# CyaY nanobody: single mutations at the binding site

The target was CyaY, an iron-sulfur cluster assembly protein, here from Myxococcota. The binder was a nanobody (VHH). All structures and the direction of every binding change were computed; none was confirmed by measurement.

Target (CyaY): MERGRFAKLSSKALEHIDDWLGDLEHEDLDVDLAGDVLTLSFSDGGRFIINAHSAAGQIWMAANKDAWHFDYDEATDRWVASKNGDELMATVARTVGARLGQTITP

Starting nanobody: QVQLQESGGGLVQAGGSLRLSCAASGTDFFLFEMGWYRQAPGKEREFVATIYIFGETDYADSVKGRFTISRDNAKNTVYLQMNSLKPEDTAVYYCAVSTYENIDKKYWGQGTQVTVSS

Predicted starting complex, target first:
Amino acid sequence: MERGRFAKLSSKALEHIDDWLGDLEHEDLDVDLAGDVLTLSFSDGGRFIINAHSAAGQIWMAANKDAWHFDYDEATDRWVASKNGDELMATVARTVGARLGQTITP
Amino acid sequence: QVQLQESGGGLVQAGGSLRLSCAASGTDFFLFEMGWYRQAPGKEREFVATIYIFGETDYADSVKGRFTISRDNAKNTVYLQMNSLKPEDTAVYYCAVSTYENIDKKYWGQGTQVTVSS
Repeated sequence: MERGRFAKLSSKALEHIDDWLGDLEHEDLDVDLAGDVLTLSFSDGGRFIINAHSAAGQIWMAANKDAWHFDYDEATDRWVASKNGDELMATVARTVGARLGQTITP
Repeated sequence: QVQLQESGGGLVQAGGSLRLSCAASGTDFFLFEMGWYRQAPGKEREFVATIYIFGETDYADSVKGRFTISRDNAKNTVYLQMNSLKPEDTAVYYCAVSTYENIDKKYWGQGTQVTVSS
């Protein structure tokens, strides 16, 4: 993938997650997008990070005791971790939902 | 290439305390997991404790409540505070880390001897 196209697609994905989680207005979740790094801060002291890694051409995520490296799938317009098939939006929903103790959907 | 420098080992009486340190260098990547393993003579290396990038921890049952792991991400350093030491804690303690780029690959230190006398 060309670097300009990666920057556009990854920025769109991070901005979408930022808007989506920010719109929850959940008192136990603070969302901060700075450049290519999206930081989720929980009132219990936990933090998740989701960042665009341009050198790798991937979106990376770390949450709790897990980490993912997502590749963009042109055929489905999704970001998918090749190691286990986890999709970015579903993974964020699952991990954030589990941390907050409620079901959230993209 | 990740390089690890362990320190803080030594001889201590049962009931005493030691603090191990391990500083990591030689990597451009965030350290995802930093931890401690130990190996007593004639035994297999065993897990002691680990701490993840944002502070989540795991402990072996045998050390819970006695050992505390912590990390300083600015210094790429992990610490193991060992309290209420027992002769059974005598072992070579190894630092192990993984990077955010490859969480399945561990880098190992040379080890530091901890000896607990009765």

Residues are numbered sequentially along each chain shown, not by an antibody scheme. The site lay mostly on the target's strands, around R47–I49 and W60–A63, with D66, A67 and H69 close by. N64 and K65 came from a loop and R99 from a helix. The surface therefore offered apolar patches beside positive charge.

In the starting model, binder F32 (CDR1) sat against target D66 and A67. In CDR2, Y52 lay on K65, F54 covered R47, F48 and I49, E56 paired with R99, and D58 paired with K65. In CDR3, Y100 contacted W60, M61 and A62, E101 touched W60, I103 met A67, and D104 formed a salt bridge with K83. Each candidate below carried one mutation on the current lead, which at first was this starting nanobody.

## 1. E56N

Against the current lead, E56N likely lost on binding. E56, in CDR2, had rested on target N64 and K65 and formed a salt bridge with R99. The model could not place N56 reliably, so its new contacts were unknown. Asparagine is polar but uncharged, and losing the negative charge opposite R99 probably mattered. E56 stayed.

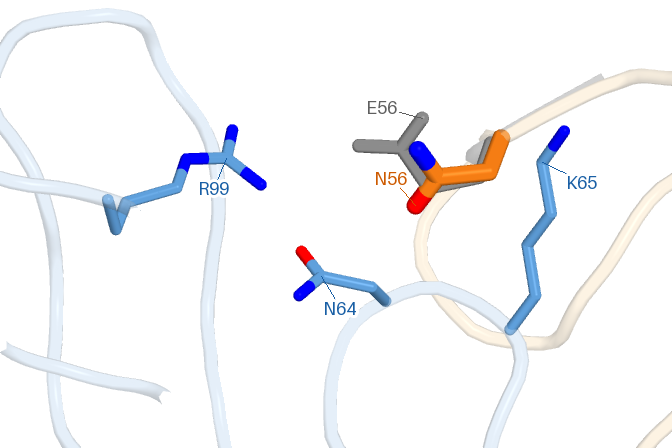
Close-up of E56N, with the old side chain in gray, the new one in orange and target residues N64, K65 and R99 in blue. Here and below, any dashes link polar atoms that lie close in one sampled model; a bond that most other predictions lack is treated as absent in the text.

## 2. Y100H

In terms of binding the target, Y100H presumably made the binder far inferior to the current lead. Y100, in CDR3, had packed against target W60, M61 and A62, with side-chain hydrogen bonds to the backbone of M61 and A62. Its own backbone also bonded to H69. H100 had no dependable placement. Histidine is smaller and more polar than tyrosine, which may have suited this largely apolar patch less well. Y100 was kept.

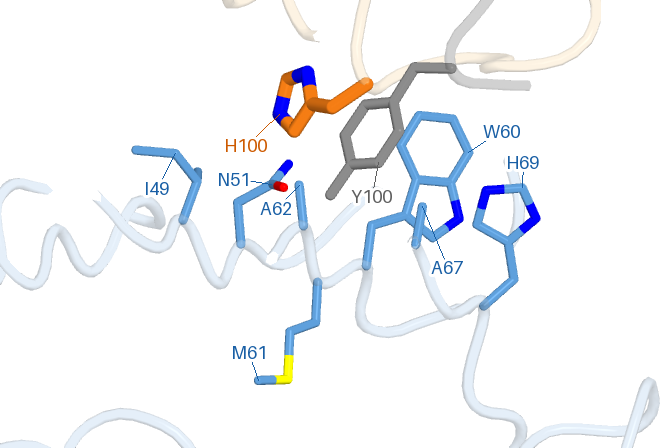
Close-up of Y100H, with target residues I49, N51, W60, M61, A62, A67 and H69.

## 3. F32W

Computed for F32W: weaker binding to the target. F32, in CDR1, had contacted target D66 and A67. W32 touched both of these and added A62 and K65, so the contact list grew while the prediction fell. The contacts do not explain this result; the larger ring system may have cost something they do not show. The lead kept F32.

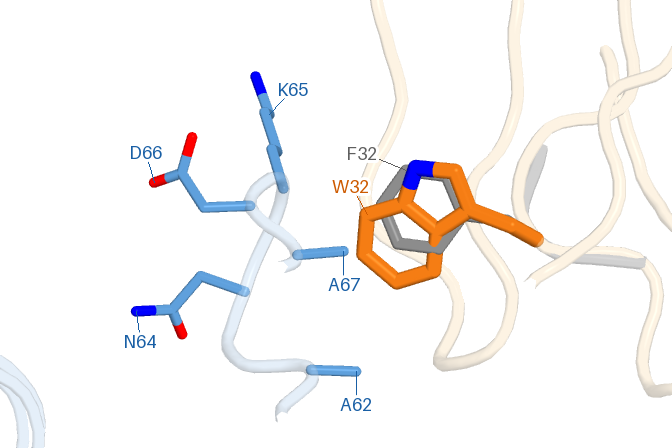
Close-up of F32W, with target residues A62, N64, K65, D66 and A67.

## 4. Y100Q

Annotation for the binder: Y100Q was predicted to make it bind the target far worse. The mutation removed the same tyrosine contacts with target W60, M61 and A62 described for Y100H, and Q100 could not be positioned with confidence. Glutamine can form hydrogen bonds but has no aromatic ring, so polarity alone was probably not enough here. The lead again retained Y100.

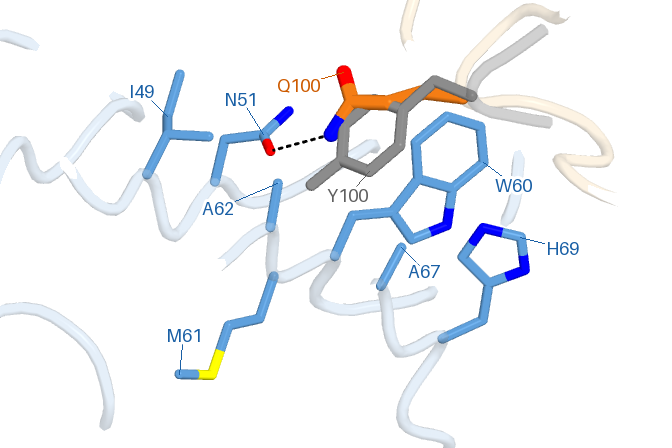
Close-up of Y100Q, with target residues I49, N51, W60, M61, A62, A67 and H69.

## 5. Y100D

Against the current lead, Y100D likely lost on binding by a wide margin. Aspartate replaced the tyrosine that had covered target W60, M61 and A62, and its position in the complex remained uncertain. A short, charged side chain is a poor chemical match for a mostly apolar patch, which is a plausible reason for the drop. The starting nanobody was still the lead.

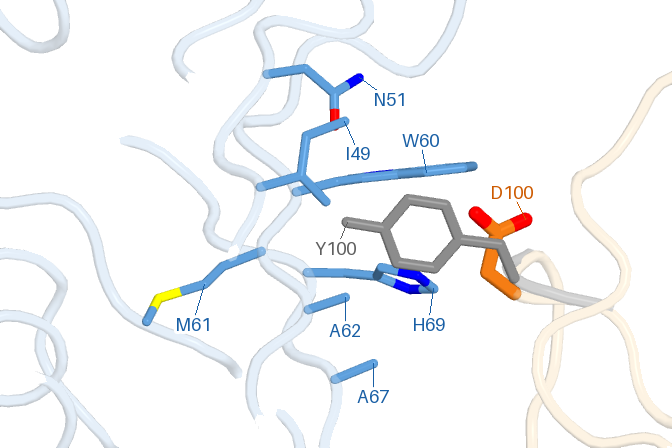
Close-up of Y100D, the variant laid onto the earlier design's pose, with target residues I49, N51, W60, M61, A62, A67 and H69.

## 6. F29D

In terms of binding the target, F29D presumably made the binder superior to the current lead. F29, in CDR1, had made no lasting contact with the target, and D29 made only a marginal one with W60. So slight a contact hardly accounts for the gain. One possibility is that an exposed, greasy phenylalanine was itself a liability. D29 was carried forward into the new lead.

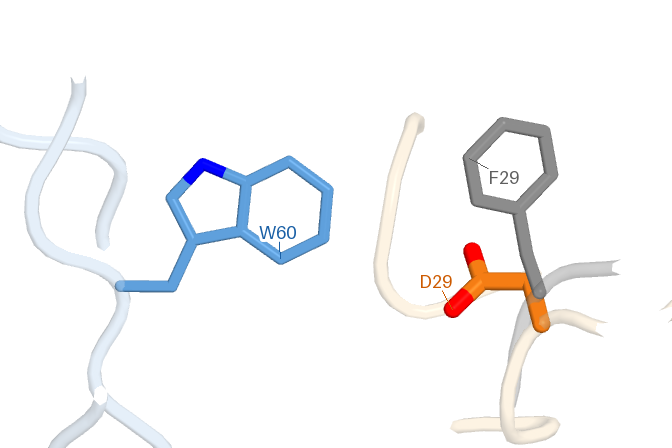
Close-up of F29D, with target residue W60.

## 7. Y52D

Computed for Y52D: much weaker binding to the target. Y52, in CDR2, had lain against target K65. Aspartate carries a charge opposite to lysine's, yet the model gave D52 no trustworthy position. The loss suggests that the broad tyrosine side chain was worth more here than a possible charge attraction. Y52 stayed, alongside D29.

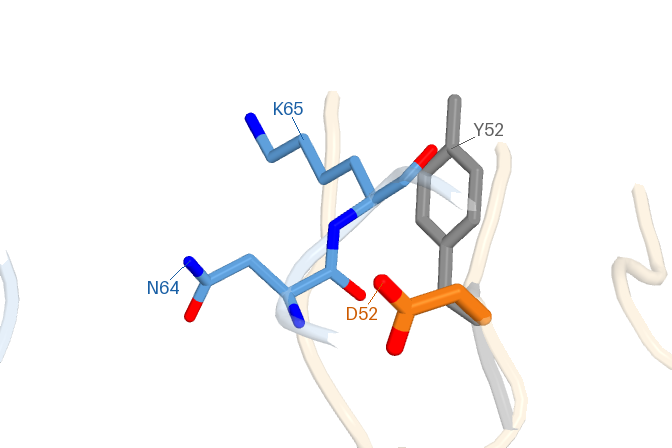
Close-up of Y52D, the variant laid onto the earlier design's pose, with target residues N64 and K65.

## 8. F54T

Annotation for the binder: F54T was predicted to make it bind the target better. F54, in CDR2, had covered target R47, F48 and I49. T54 instead contacted R47, A62, A63 and N64, with a backbone-to-backbone hydrogen bond to R47 and a side-chain hydrogen bond to the backbone of N64. Nearby, I53 gained contact with I49.

There were costs: T57 lost its backbone hydrogen bond to K65, and Y100 lost hydrogen bonds to N51 and the backbone of M61. A small polar side chain probably suited this spot better than a large apolar one. The new lead carried D29 and T54.

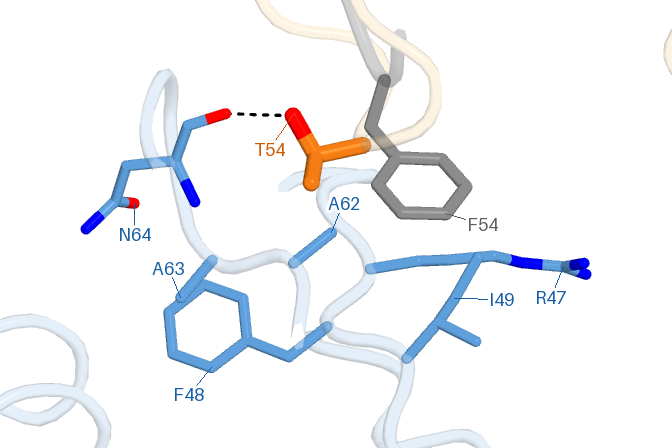
Close-up of F54T, with target residues R47, F48, I49, A62, A63 and N64.

## 9. D58W

Against the current lead, D58W likely lost heavily on binding. D58, in CDR2, had packed against target K65 and formed a salt bridge with it. W58 held no stable contact with the target, and neighboring E56 lost its packing on K65. Tryptophan cannot replace the negative charge that had paired with lysine, a likely part of the loss. D58 remained in the lead.

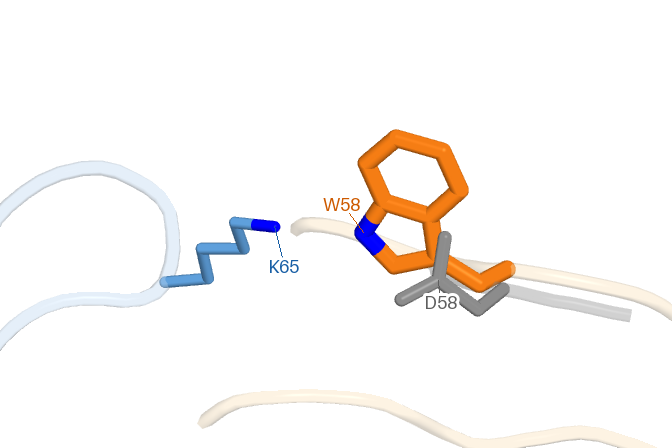
Close-up of D58W, with target residue K65.

## 10. T54Q

In terms of binding the target, T54Q presumably made the binder far inferior to the current lead. Q54 still reached target R47 and A62, added I49, and kept hydrogen bonds to R47 and the backbone of N64. It lost the packing on A63 and N64, however. I53 also came away from I49, and E56 from K65. Since glutamine is polar too, its greater length is the likelier problem. T54 was retained.

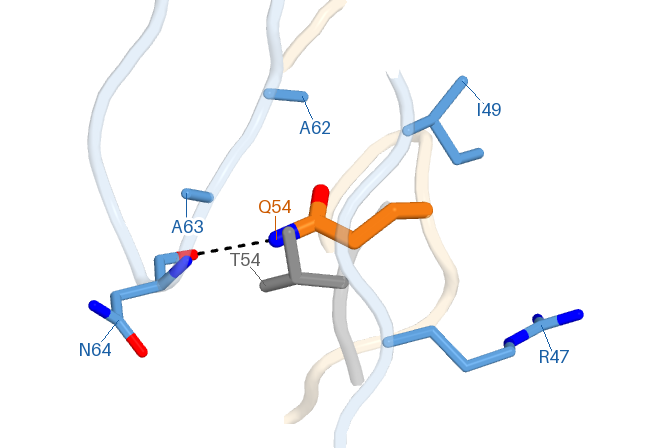
Close-up of T54Q, with target residues R47, I49, A62, A63 and N64.

## 11. Y52F

Computed for Y52F: essentially unaltered binding to the target. F52 packed against target K65 just as Y52 had. The two side chains differ only by a hydroxyl group, which therefore seemed to add little at this position. With no predicted advantage, the mutation was not adopted, and the lead kept Y52.

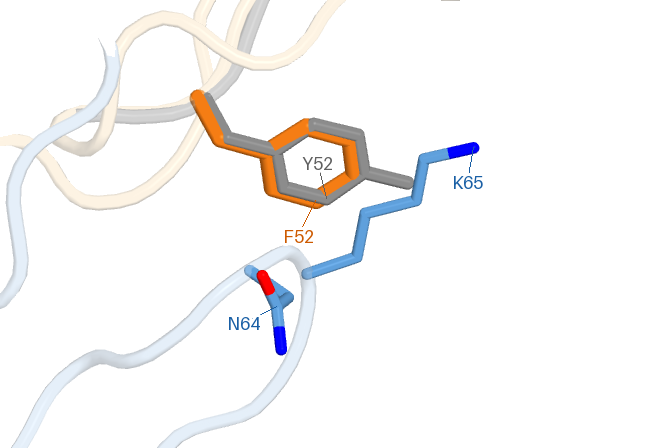
Close-up of Y52F, with target residues N64 and K65.

## 12. D29G

Annotation for the binder: D29G was predicted to make it bind the target about the same. D29 had only grazed target H53 and W60, and G29 had no persistent contact at all. Aspartate's charge was apparently not essential here, which fits the idea that removing phenylalanine had been the useful part of F29D. D29 stayed in the lead.

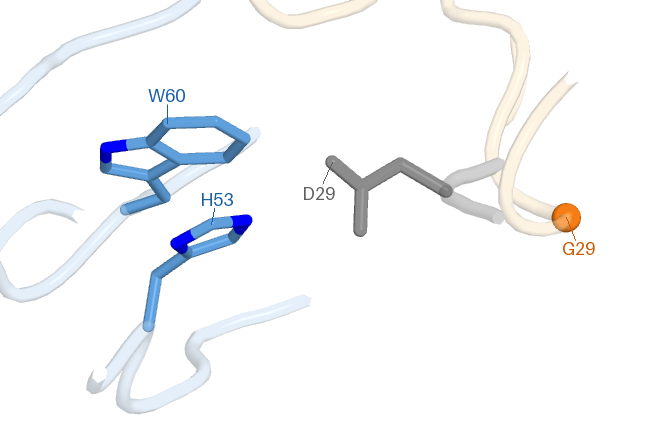
Close-up of D29G, with target residues H53 and W60.

## 13. Y100L

Against the current lead, Y100L likely won on binding. In this lead, Y100 had packed on target W60, M61, A62 and A67. L100 kept only W60 from that set, along with the backbone hydrogen bond to H69. Elsewhere, F30 in CDR1 gained contacts with V37, I49 and N51.

Leucine is apolar, unlike the histidine, glutamine and aspartate tried earlier, and that may be why it was tolerated. The new F30 contacts may also have contributed. The lead now carried D29, T54 and L100.

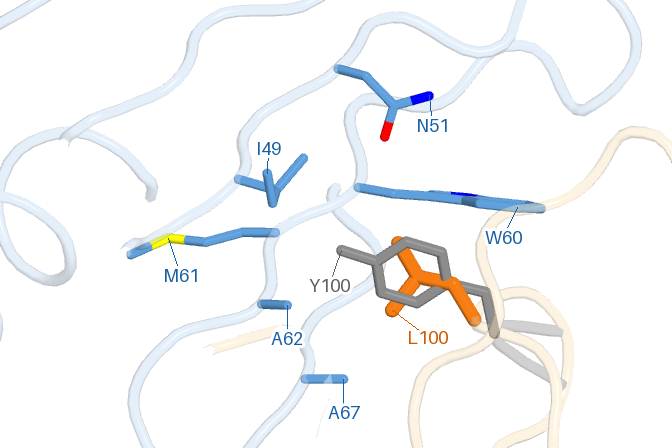
Close-up of Y100L, with target residues I49, N51, W60, M61, A62 and A67.

## 14. Y52G

In terms of binding the target, Y52G presumably made the binder far inferior to the current lead. G52 lost the contact with target K65. The disturbance spread: F32 left A67, T54 left A62, and I53 lost its backbone hydrogen bond to R47. L100 gained A62 in exchange. Glycine has no side chain to cover the lysine, a likely source of the loss. Y52 was kept.

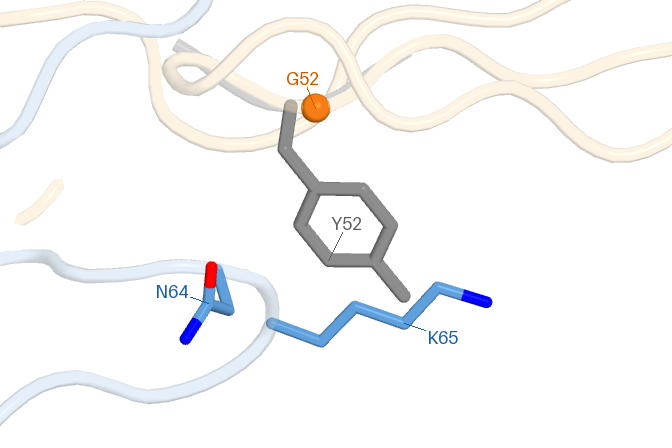
Close-up of Y52G, with target residues N64 and K65.

## 15. F30M

Computed for F30M: practically unaltered binding to the target. F30 had packed against target V37, I49 and N51; M30 kept the first two and lost N51. Both side chains are large and apolar, which probably explains why the exchange made little difference. F30 remained in the lead.

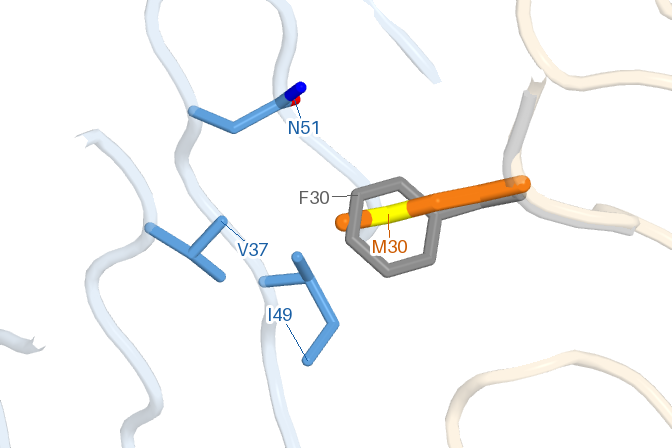
Close-up of F30M, with target residues V37, I49 and N51.

## 16. D58P

Annotation for the binder: D58P was predicted to make it bind the target worse. D58 had formed a salt bridge with target K65. P58 still packed against that lysine, but proline has no charge to pair with it, so contact alone was probably a poor substitute. D58 stayed.

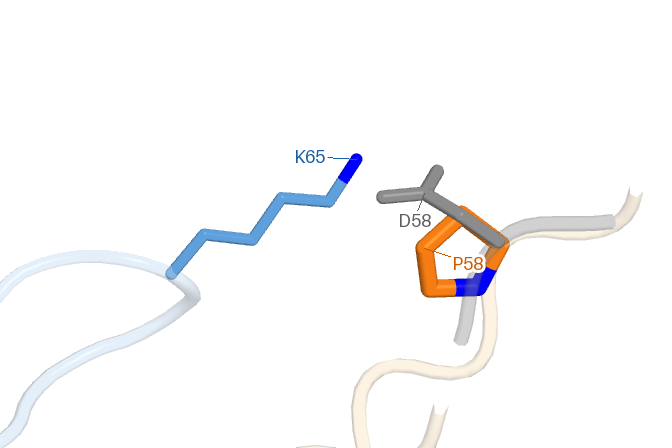
Close-up of D58P, with target residue K65.

## Final design

The last lead was the best design overall. It carried F29D, F54T and Y100L, and was predicted to bind far better than the starting nanobody.

Final nanobody: QVQLQESGGGLVQAGGSLRLSCAASGTDDFLFEMGWYRQAPGKEREFVATIYITGETDYADSVKGRFTISRDNAKNTVYLQMNSLKPEDTAVYYCAVSTLENIDKKYWGQGTQVTVSS

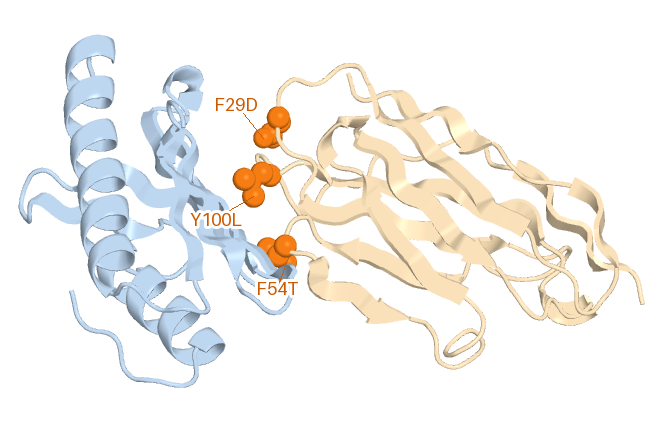
The whole final complex, with the target in pale blue, the binder in pale orange and the side chains that differ from the start as orange spheres.

## What this target wants from a binder

The predictions favored a binder that matched the target's basic residues with acids and its apolar strands with well-sized side chains. At 58, aspartate opposite K65 was preferred over tryptophan and proline. At 56, glutamate near R99 and K65 was preferred over asparagine, the only alternative tried.

Position 52 called for an aromatic side chain over K65. Tyrosine and phenylalanine were predicted to be equivalent, while aspartate and glycine fell far behind. Position 54 favored small, polar threonine over both phenylalanine and the longer glutamine.

Position 100, beside W60, favored an apolar or aromatic side chain. Leucine was predicted to beat tyrosine, though only in a lead already carrying D29 and T54; histidine, glutamine and aspartate had been tested before those changes. At 30, phenylalanine and methionine both served against V37 and I49.

At 32, phenylalanine was preferred over tryptophan, a warning that more contacts need not mean better predicted binding. At 29, the predictions disfavored phenylalanine, while aspartate and glycine scarcely differed. E101 and I103 also touched the target in the final model, but neither was varied, so their importance remains open.